# Design review: a nanobody against an ArsR-type helix-turn-helix protein

The surface covered by this nanobody consisted of two target helices and adjoining loop residues, presenting glutamines, glutamates and small nonpolar side chains. The target was a bacterial HTH ArsR-type domain-containing protein. All structures and binding outcomes here came from computation, not laboratory measurement.

Target sequence: MQMAHNGTMSPEALILVAARFKVLAEPTRLQILQLLRNGEASVNELTEAVASTQPNVSKHLRVLQEADLVARRQDGNNVFYSIADKTVFKLCDVVCGSLKNKFEEQAAIFA

Starting binder sequence: EVQLVESGGGVVQPGGSLRLSCVASRISVRFSSMAWYRQTPGNQRDWLATINFFGDLAYADSVKGRFTVSRDNAKNTVYLQMNSLRPEDTALYYCRDFDRNYWGQGTLVTVSS

Folding the sequences together gives this model.
């Protein structure tokens, strides 16, 4: 699959990139990714940390796993999740940096 | 490094109330999912309540309606208000920062007549 040509994304790449952003366009999924940044966690631990229900957290984990952002590991009766693609945090850092710069510019106008 | 210091434990009679505090340093409780756990001898730590990153609250069924978690961002402190205490609430109570996986050292609550 050709992802780009002369700096222009192919139609197939546009669909895939849009799908990645749709996965990330959910505060609960972003919180789950942030909680996993420094190591793996069980579904039960993530449910407790997110202050949600286990079915809801499991649904989000499935979406993240299907997008190859997290990996599932079973150890006996326990299921653990970990980050599978750390580049997601580089994307988040870029977006957060851009938003911070805009806020600082707006704040300077009103100071 | 992160430090979580619990306080407010003590001896109380059944039906009484107690407020636990967890003072954090080197992190902001505003930007963390914070929780309370308790542990009896020989058992695993049991989750009780969470106040998450967004301020959403969740409680274990065993304490729902009796315990309230809250935080004071200015004091960098998380609280657990415990009402209608029962002898089975006797335990060592821990504060936890999920984001960095730190635990406090615990504060003892004893509920007995």

Residues are numbered sequentially along each chain, without an antibody numbering scheme. Each variant was compared with its parent, the best design up to that point, and its mutations were discarded unless it became the new parent.

## The CDR loops along the target helices

The first variant changed binder S to G at position 33, T to G at position 50 and F to I at position 54. Our calculations indicated that this strongly disfavored complex formation. In the parent, S33 hydrogen-bonded to target Q31 and the A49 backbone, T50 bonded to the target E48 backbone, and F54 lay against target P27 and Q31. The variant could not be placed reliably. Glycine has no side chain to replace either hydroxyl, a plausible cause, though the mutations could not be judged separately.

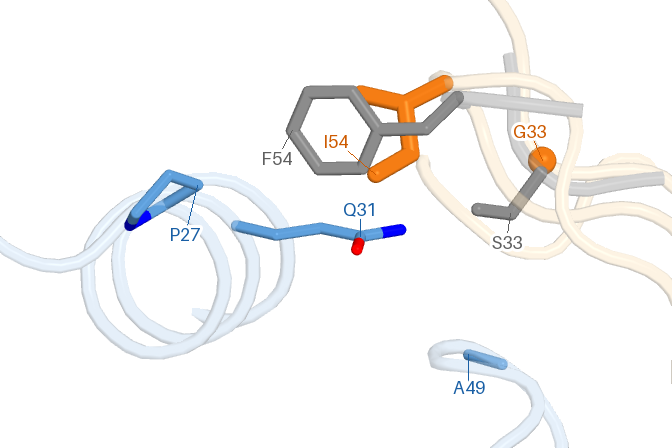
F to I at position 54 and S to G at position 33, overlaid on the parent's pose near target P27, Q31 and A49, with old side chains gray, new ones orange and target residues blue. Only one of the repeated predictions is pictured each time, with dashes for its possible hydrogen bonds; a bond that most other predictions lack is treated as absent in the text.

With S to A at position 33 and D to S at position 99, the binder was predicted to bind less strongly. A33 lacked serine's hydrogen bonds and only grazed target L35 and A49. Binder position 99 traded a hydrogen bond to target Q34 for one from its own backbone to target N38, which apparently did not make up for the losses.

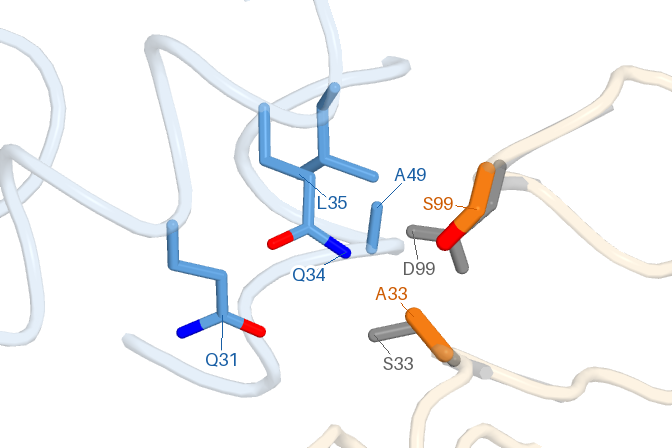
D to S at position 99 and S to A at position 33, beside target Q31, Q34, L35 and A49.

## CDR2 and the target stretch from E48 to A51

Changing T to Y at position 50, L to Y at position 57 and A to W at position 58 was expected to leave the binder far less able to bind. Binder T50 had nestled against target E48, A49 and A51, with A58 also resting on A51 and L57 just reaching it. No dependable complex emerged. Aromatic rings probably needed more room than this close approach allowed.

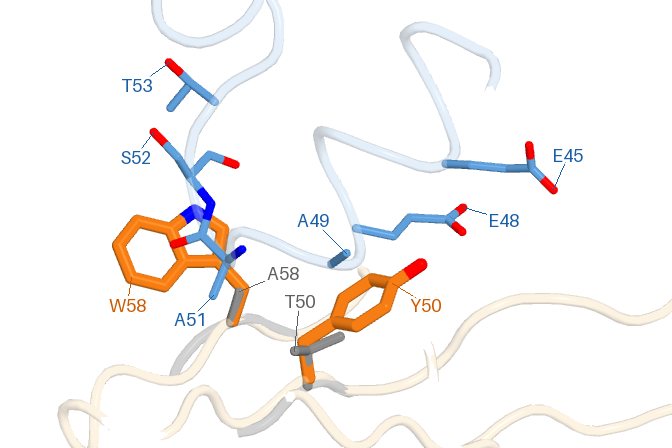
T to Y at position 50 and A to W at position 58, overlaid on the parent's pose near target E48, A49 and A51.

After N to Q at position 52 and L to K at position 57, the modelled hold on the target was much looser than the parent's. Binder N52 had hydrogen-bonded to the target V50 backbone and sat against V50 and A51, while L57 was peripheral. The variant's position was uncertain. Glutamine carries the same amide one carbon farther out, which may have spoiled the bond's geometry, although the new lysine could also have contributed.

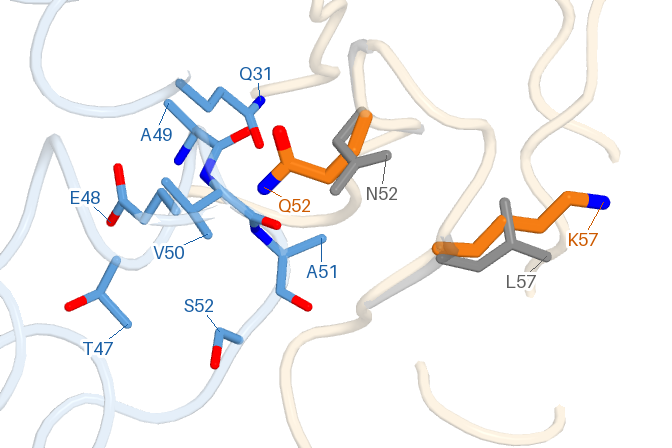
N to Q at position 52 and L to K at position 57, overlaid on the parent's pose near target A49, V50 and A51.

## Around target P27, Q31 and Q34

Changing S to I at position 28, F to W at position 54 and D to N at position 99 was calculated to strongly disfavor the complex. Binder S28 had no steady contact, F54 covered target P27 and Q31, and D99 bonded to target Q34. Tryptophan may have been too bulky, but without a trustworthy pose the cause remained open.

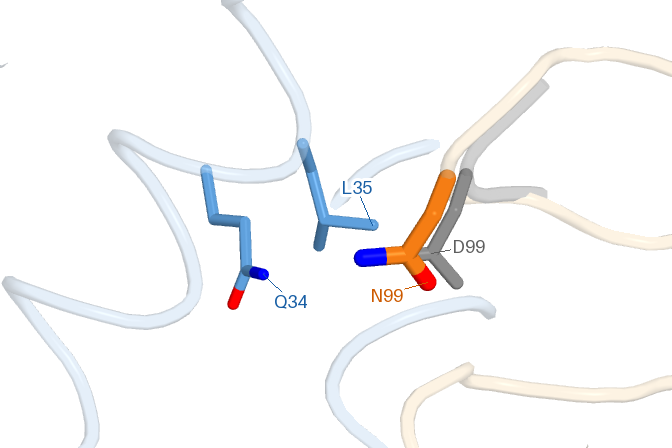
D to N at position 99, beside target Q34 and L35.

With F to T at position 54 and R to N at position 96, predicted binding was much weaker, and the variant had no well-defined placement. Threonine offered less nonpolar surface to target P27 and Q31. Asparagine, short and neutral, could not reproduce the salt bridge from binder R96 to target E45. Either loss could have mattered.

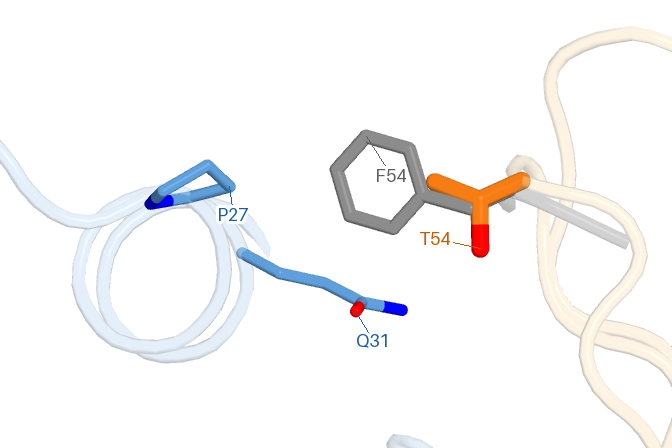
F to T at position 54, overlaid on the parent's pose near target P27 and Q31.

The variant with F to Q at position 53 and L to M at position 57 was predicted to be better able to bind. Binder F53 had only skimmed target Q31 and Q34, whereas Q53 lay against Q31 and hydrogen-bonded to it. M57, like the leucine, scarcely reached target A51, and binder N52 lost its packing against target V50. Pairing two amides was a plausible source of the gain, though it was not isolated. This variant became the parent.

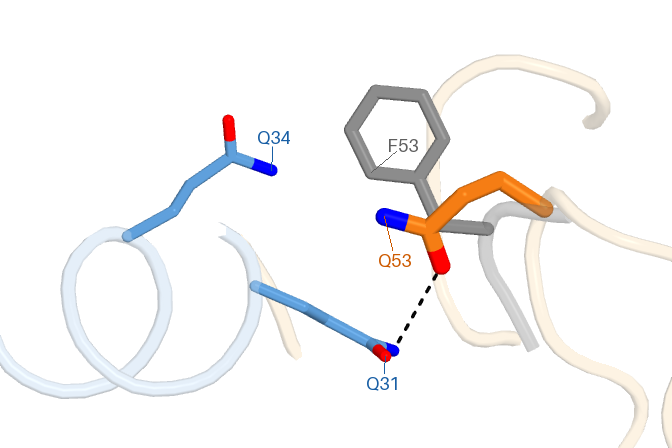
F to Q at position 53, beside target Q31 and Q34.

## CDR1 and CDR3 around target A49

After S to Y at position 33 and A to I at position 58, the binder was expected to hold the target far more loosely. In this parent, S33 fitted against target A49 while bonding to its backbone and to Q31, and A58 rested on target A51. No reliable pose was found, suggesting that one or both larger side chains crowded the interface.

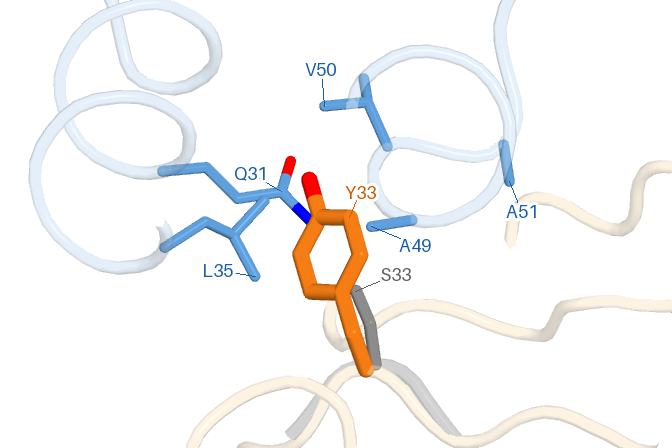
S to Y at position 33, overlaid on the parent's pose near target Q31, L35 and A49.

Our calculations indicated that F to L at position 31, D to M at position 56 and F to Y at position 98 together strongly disfavored binding. Binder F31 and D56 had made only glancing contact, with target Q34 and A51 respectively, while F98 packed against target E48 and A49. The variant's placement was unresolved. Tyrosine's added hydroxyl may have fitted poorly there, but the old contacts gave no firm explanation.

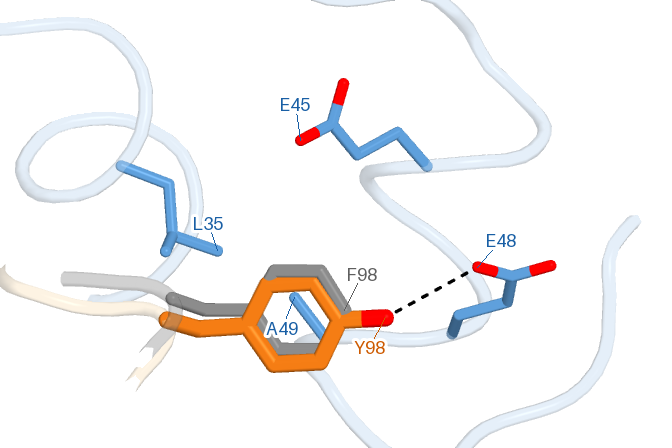
F to Y at position 98, beside target L35, E45, E48 and A49.

With F to Y at position 31 and S to Y at position 33, the binder was predicted to bind much less strongly, and no credible complex formed. Binder F31 had been marginal. Tyrosine at position 33 again accompanied a large loss, suggesting that a hydroxyl at the end of a ring could not stand in for serine's beside the target A49 backbone.

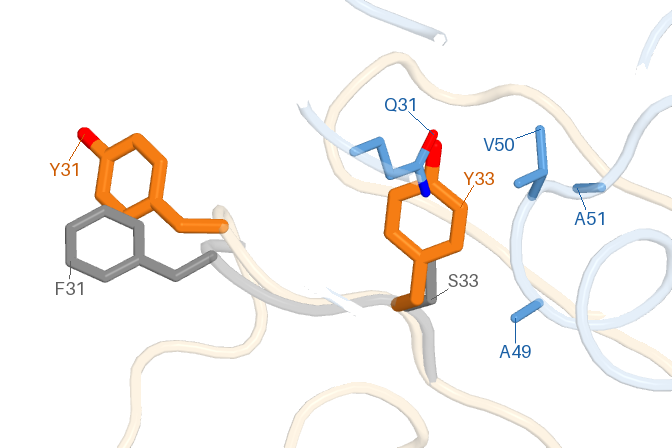
S to Y at position 33 and F to Y at position 31, overlaid on the parent's pose near target Q31 and A49.

## The acidic patch and the rim

Changing D to N at position 56 and D to N at position 99 was expected to leave the binder better able to bind. N56 brushed target A51 as the aspartate had, while N99 gave up the hydrogen bond to target Q34 and lightly touched Q34, L35 and N38. These contacts did not explain the gain. Removing negative charge may have eased the approach to target E45 and E48. Both mutations passed into the new parent, and N99 by itself now seemed unlikely to explain the earlier loss with I28 and W54.

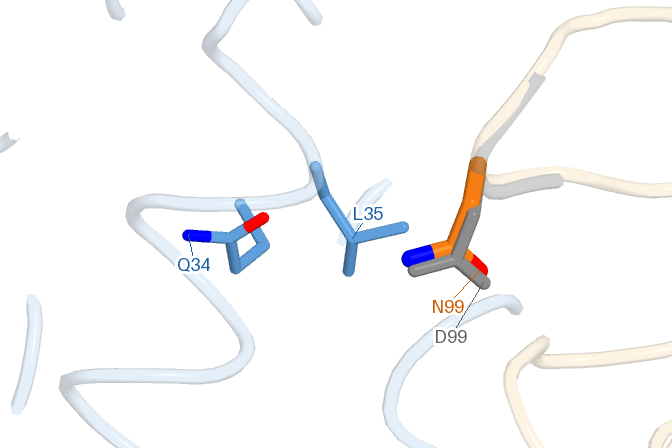
D to N at position 99, beside target Q34 and L35.

After F to I at position 54 and R to Y at position 96, the computed grip was far looser than the parent's. Binder F54 had been resting on target P27, and R96 paired with target E45. The variant could not be positioned with confidence. Uncharged tyrosine could not keep the salt bridge, and isoleucine's branch near the backbone may have been awkward.

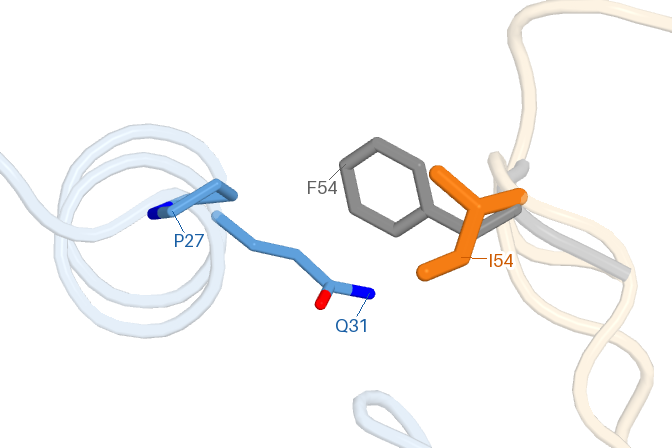
F to I at position 54, overlaid on the parent's pose near target P27 and Q31.

Mutating S to V at position 33 and F to K at position 98 was calculated to strongly disfavor the complex, which had no settled geometry. Valine lacked the hydroxyl that had bonded to target Q31 and A49. Lysine might have suited the nearby target glutamates, but it replaced a ring packed against E48 and A49, and any attraction was apparently insufficient.

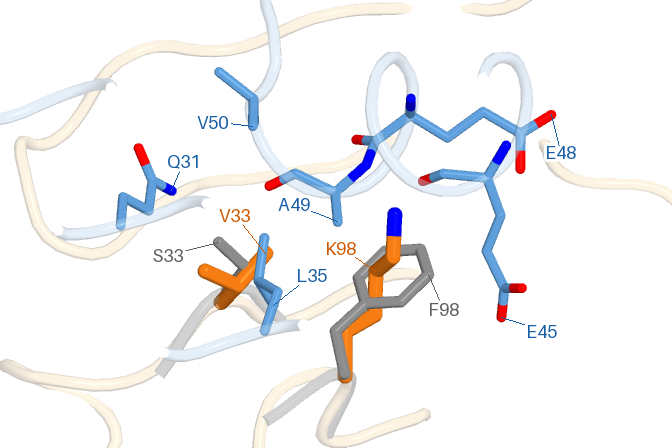
F to K at position 98 and S to V at position 33, overlaid on the parent's pose near target Q31, E45, E48 and A49.

## CDR2 between target P27 and A51

With F to L at position 54, N to D at position 56 and R to G at position 100, the binder was predicted to bind more strongly. L54 packed against target Q31, where phenylalanine had rested on P27. The restored D56 still just grazed target A51, and position 100 had no steady contact before or after. Binder S33 and Q53 lost their hydrogen bonds to Q31, and Q53 also lost its packing there. Leucine may have fitted better, but the contacts did not clearly account for the gain. This variant became the parent.

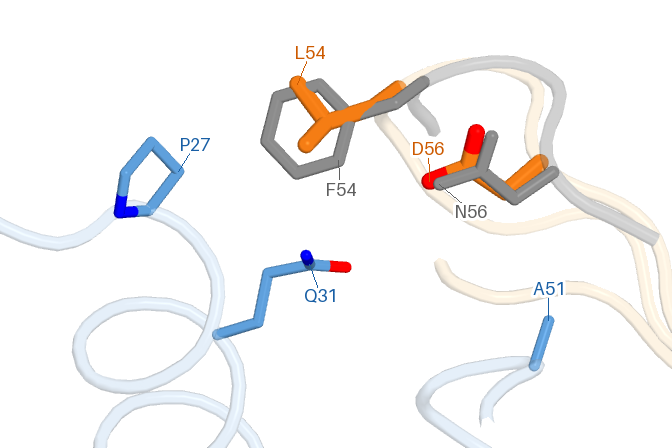
F to L at position 54 and N to D at position 56, beside target P27, Q31 and A51.

The variant with L to Y at position 54 and R to N at position 96 was expected to be far less able to bind. It replaced the leucine on target Q31 and removed the charge paired with target E45. Like the other variants lacking binder R96, it gave no dependable pose, which pointed toward the salt bridge.

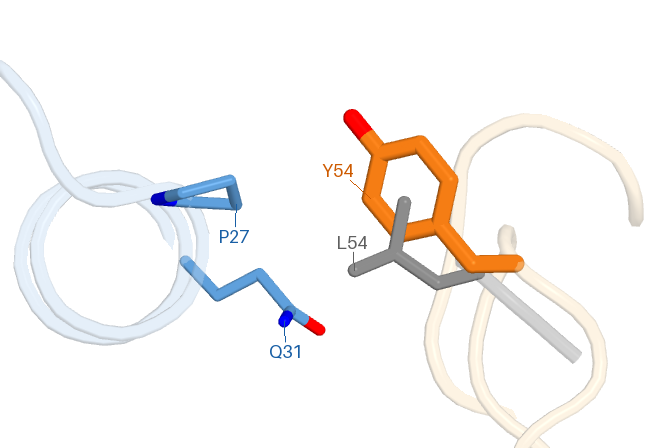
L to Y at position 54, overlaid on the parent's pose near target P27 and Q31.

After N to F at position 52, L to Y at position 54 and D to I at position 56, the modelled hold was much looser, and the placement was unclear. Binder L54 had contacted target Q31, and D56 was peripheral. Phenylalanine could not supply N52's hydrogen bond to the target V50 backbone and may have crowded A51.

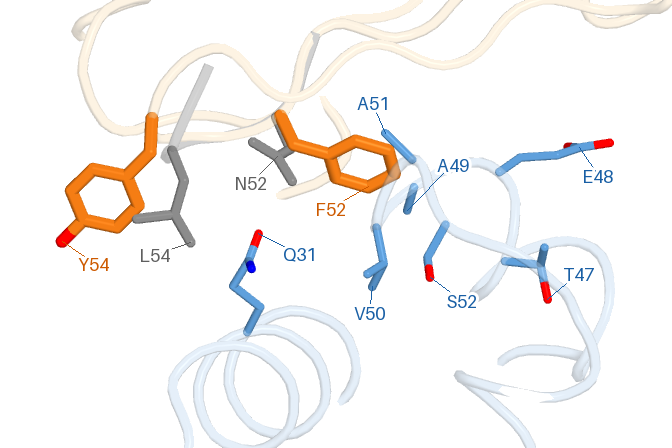
N to F at position 52 and L to Y at position 54, overlaid on the parent's pose near target Q31, V50 and A51.

## Target glutamines and the neighboring backbone

Our calculations indicated that T to R at position 50, Q to R at position 53 and N to D at position 99 strongly disfavored complex formation. No reliable arrangement emerged. Binder Q53 and N99 had touched the target only lightly, and D99 had been tolerated in earlier parents. The likeliest problem was a long arginine in threonine's tight site at the target E48 backbone, despite the complementary charge.

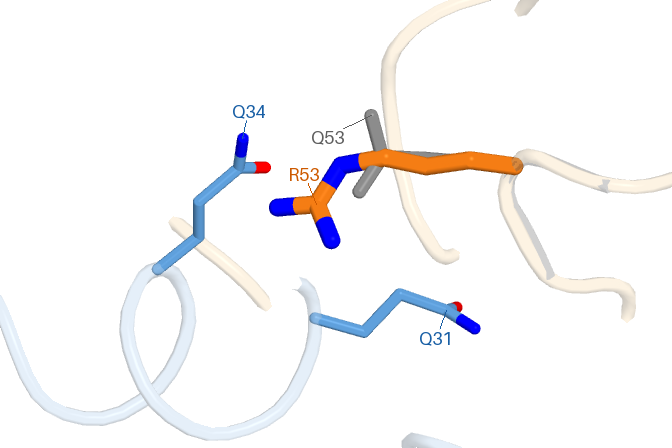
Q to R at position 53, overlaid on the parent's pose near target Q31 and Q34.

With L to Y at position 54 and N to Q at position 99, predicted binding was weaker. Y54 hydrogen-bonded to the target P27 backbone and packed against P27 and Q31. Q99 lay against target Q34 and bonded to its backbone, and binder S33 and Q53 regained their bonds to Q31. These richer contacts did not explain the loss. Since Y54 allowed a defined pose here, its partner mutations at positions 96, 52 or 56 probably drove the larger losses seen earlier.

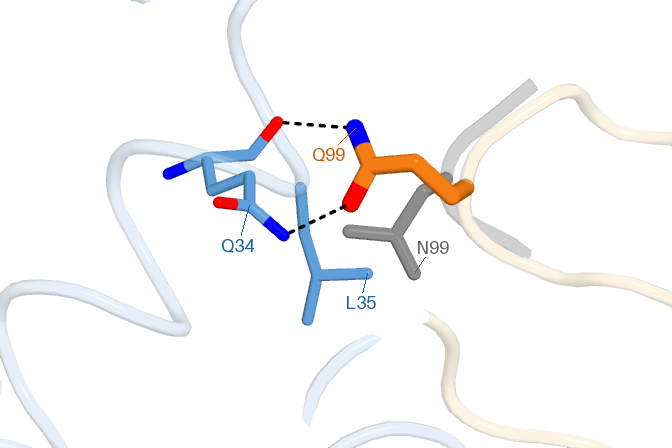
N to Q at position 99, beside target Q34 and L35.

Changing S to A at position 33, N to H at position 52 and L to R at position 54 was expected to leave the binder far less able to bind. The variant had no convincing pose. It removed the hydroxyl bonded to the target A49 backbone, replaced the amide bonded to the V50 backbone, and put a charge where leucine had met target Q31. Disturbing neighboring anchors together may have compounded the damage.

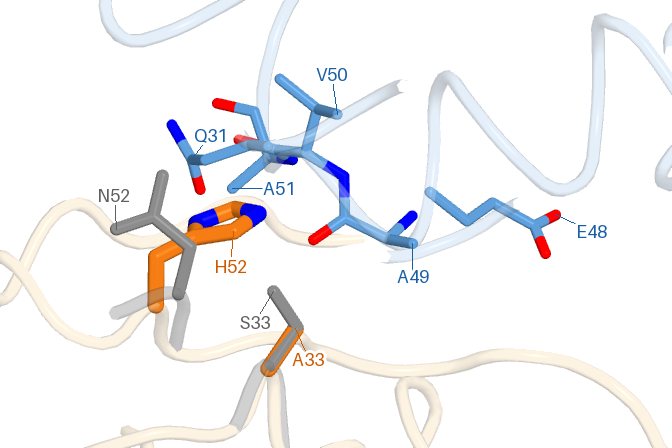
N to H at position 52 and S to A at position 33, overlaid on the parent's pose near target Q31, A49, V50 and A51.

## The whole interface

The best design was the parent that introduced L54. It carried F to Q at position 53, F to L at position 54, L to M at position 57, D to N at position 99 and R to G at position 100. Its predicted binding was far better than the starting design's, and its interface was modelled with confidence.

Final binder sequence: EVQLVESGGGVVQPGGSLRLSCVASRISVRFSSMAWYRQTPGNQRDWLATINQLGDMAYADSVKGRFTVSRDNAKNTVYLQMNSLRPEDTALYYCRDFNGNYWGQGTLVTVSS

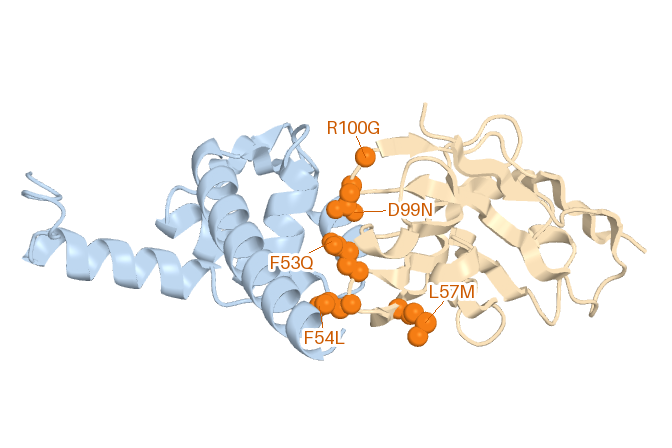
The final complex, with the target pale blue, the binder pale orange and side chains that differ from the start shown as orange spheres.

The predictions favored short polar side chains facing the target's backbone: binder T50 at target E48, S33 at A49 and N52 at V50. Around them, binder W47 packed against target E48, F98 against E48 and A49, and the small A58 against A51, while R96 supplied a positive charge for target E45. Every variant that altered position 33, 50, 52, 58, 96 or 98 fared worse, although no mutation was tested alone and W47 was never varied.

The favored changes lay around this core, with leucine at binder position 54 against target Q31 and neutral amides at positions 53 and 99. The predictions argued against adding bulk at positions 33, 50, 52 and 58, removing the hydroxyls at 33 and 50, or giving up the charge at 96. Extra hydrogen bonds near target Q31 and Q34 were no dependable guide to better predicted binding.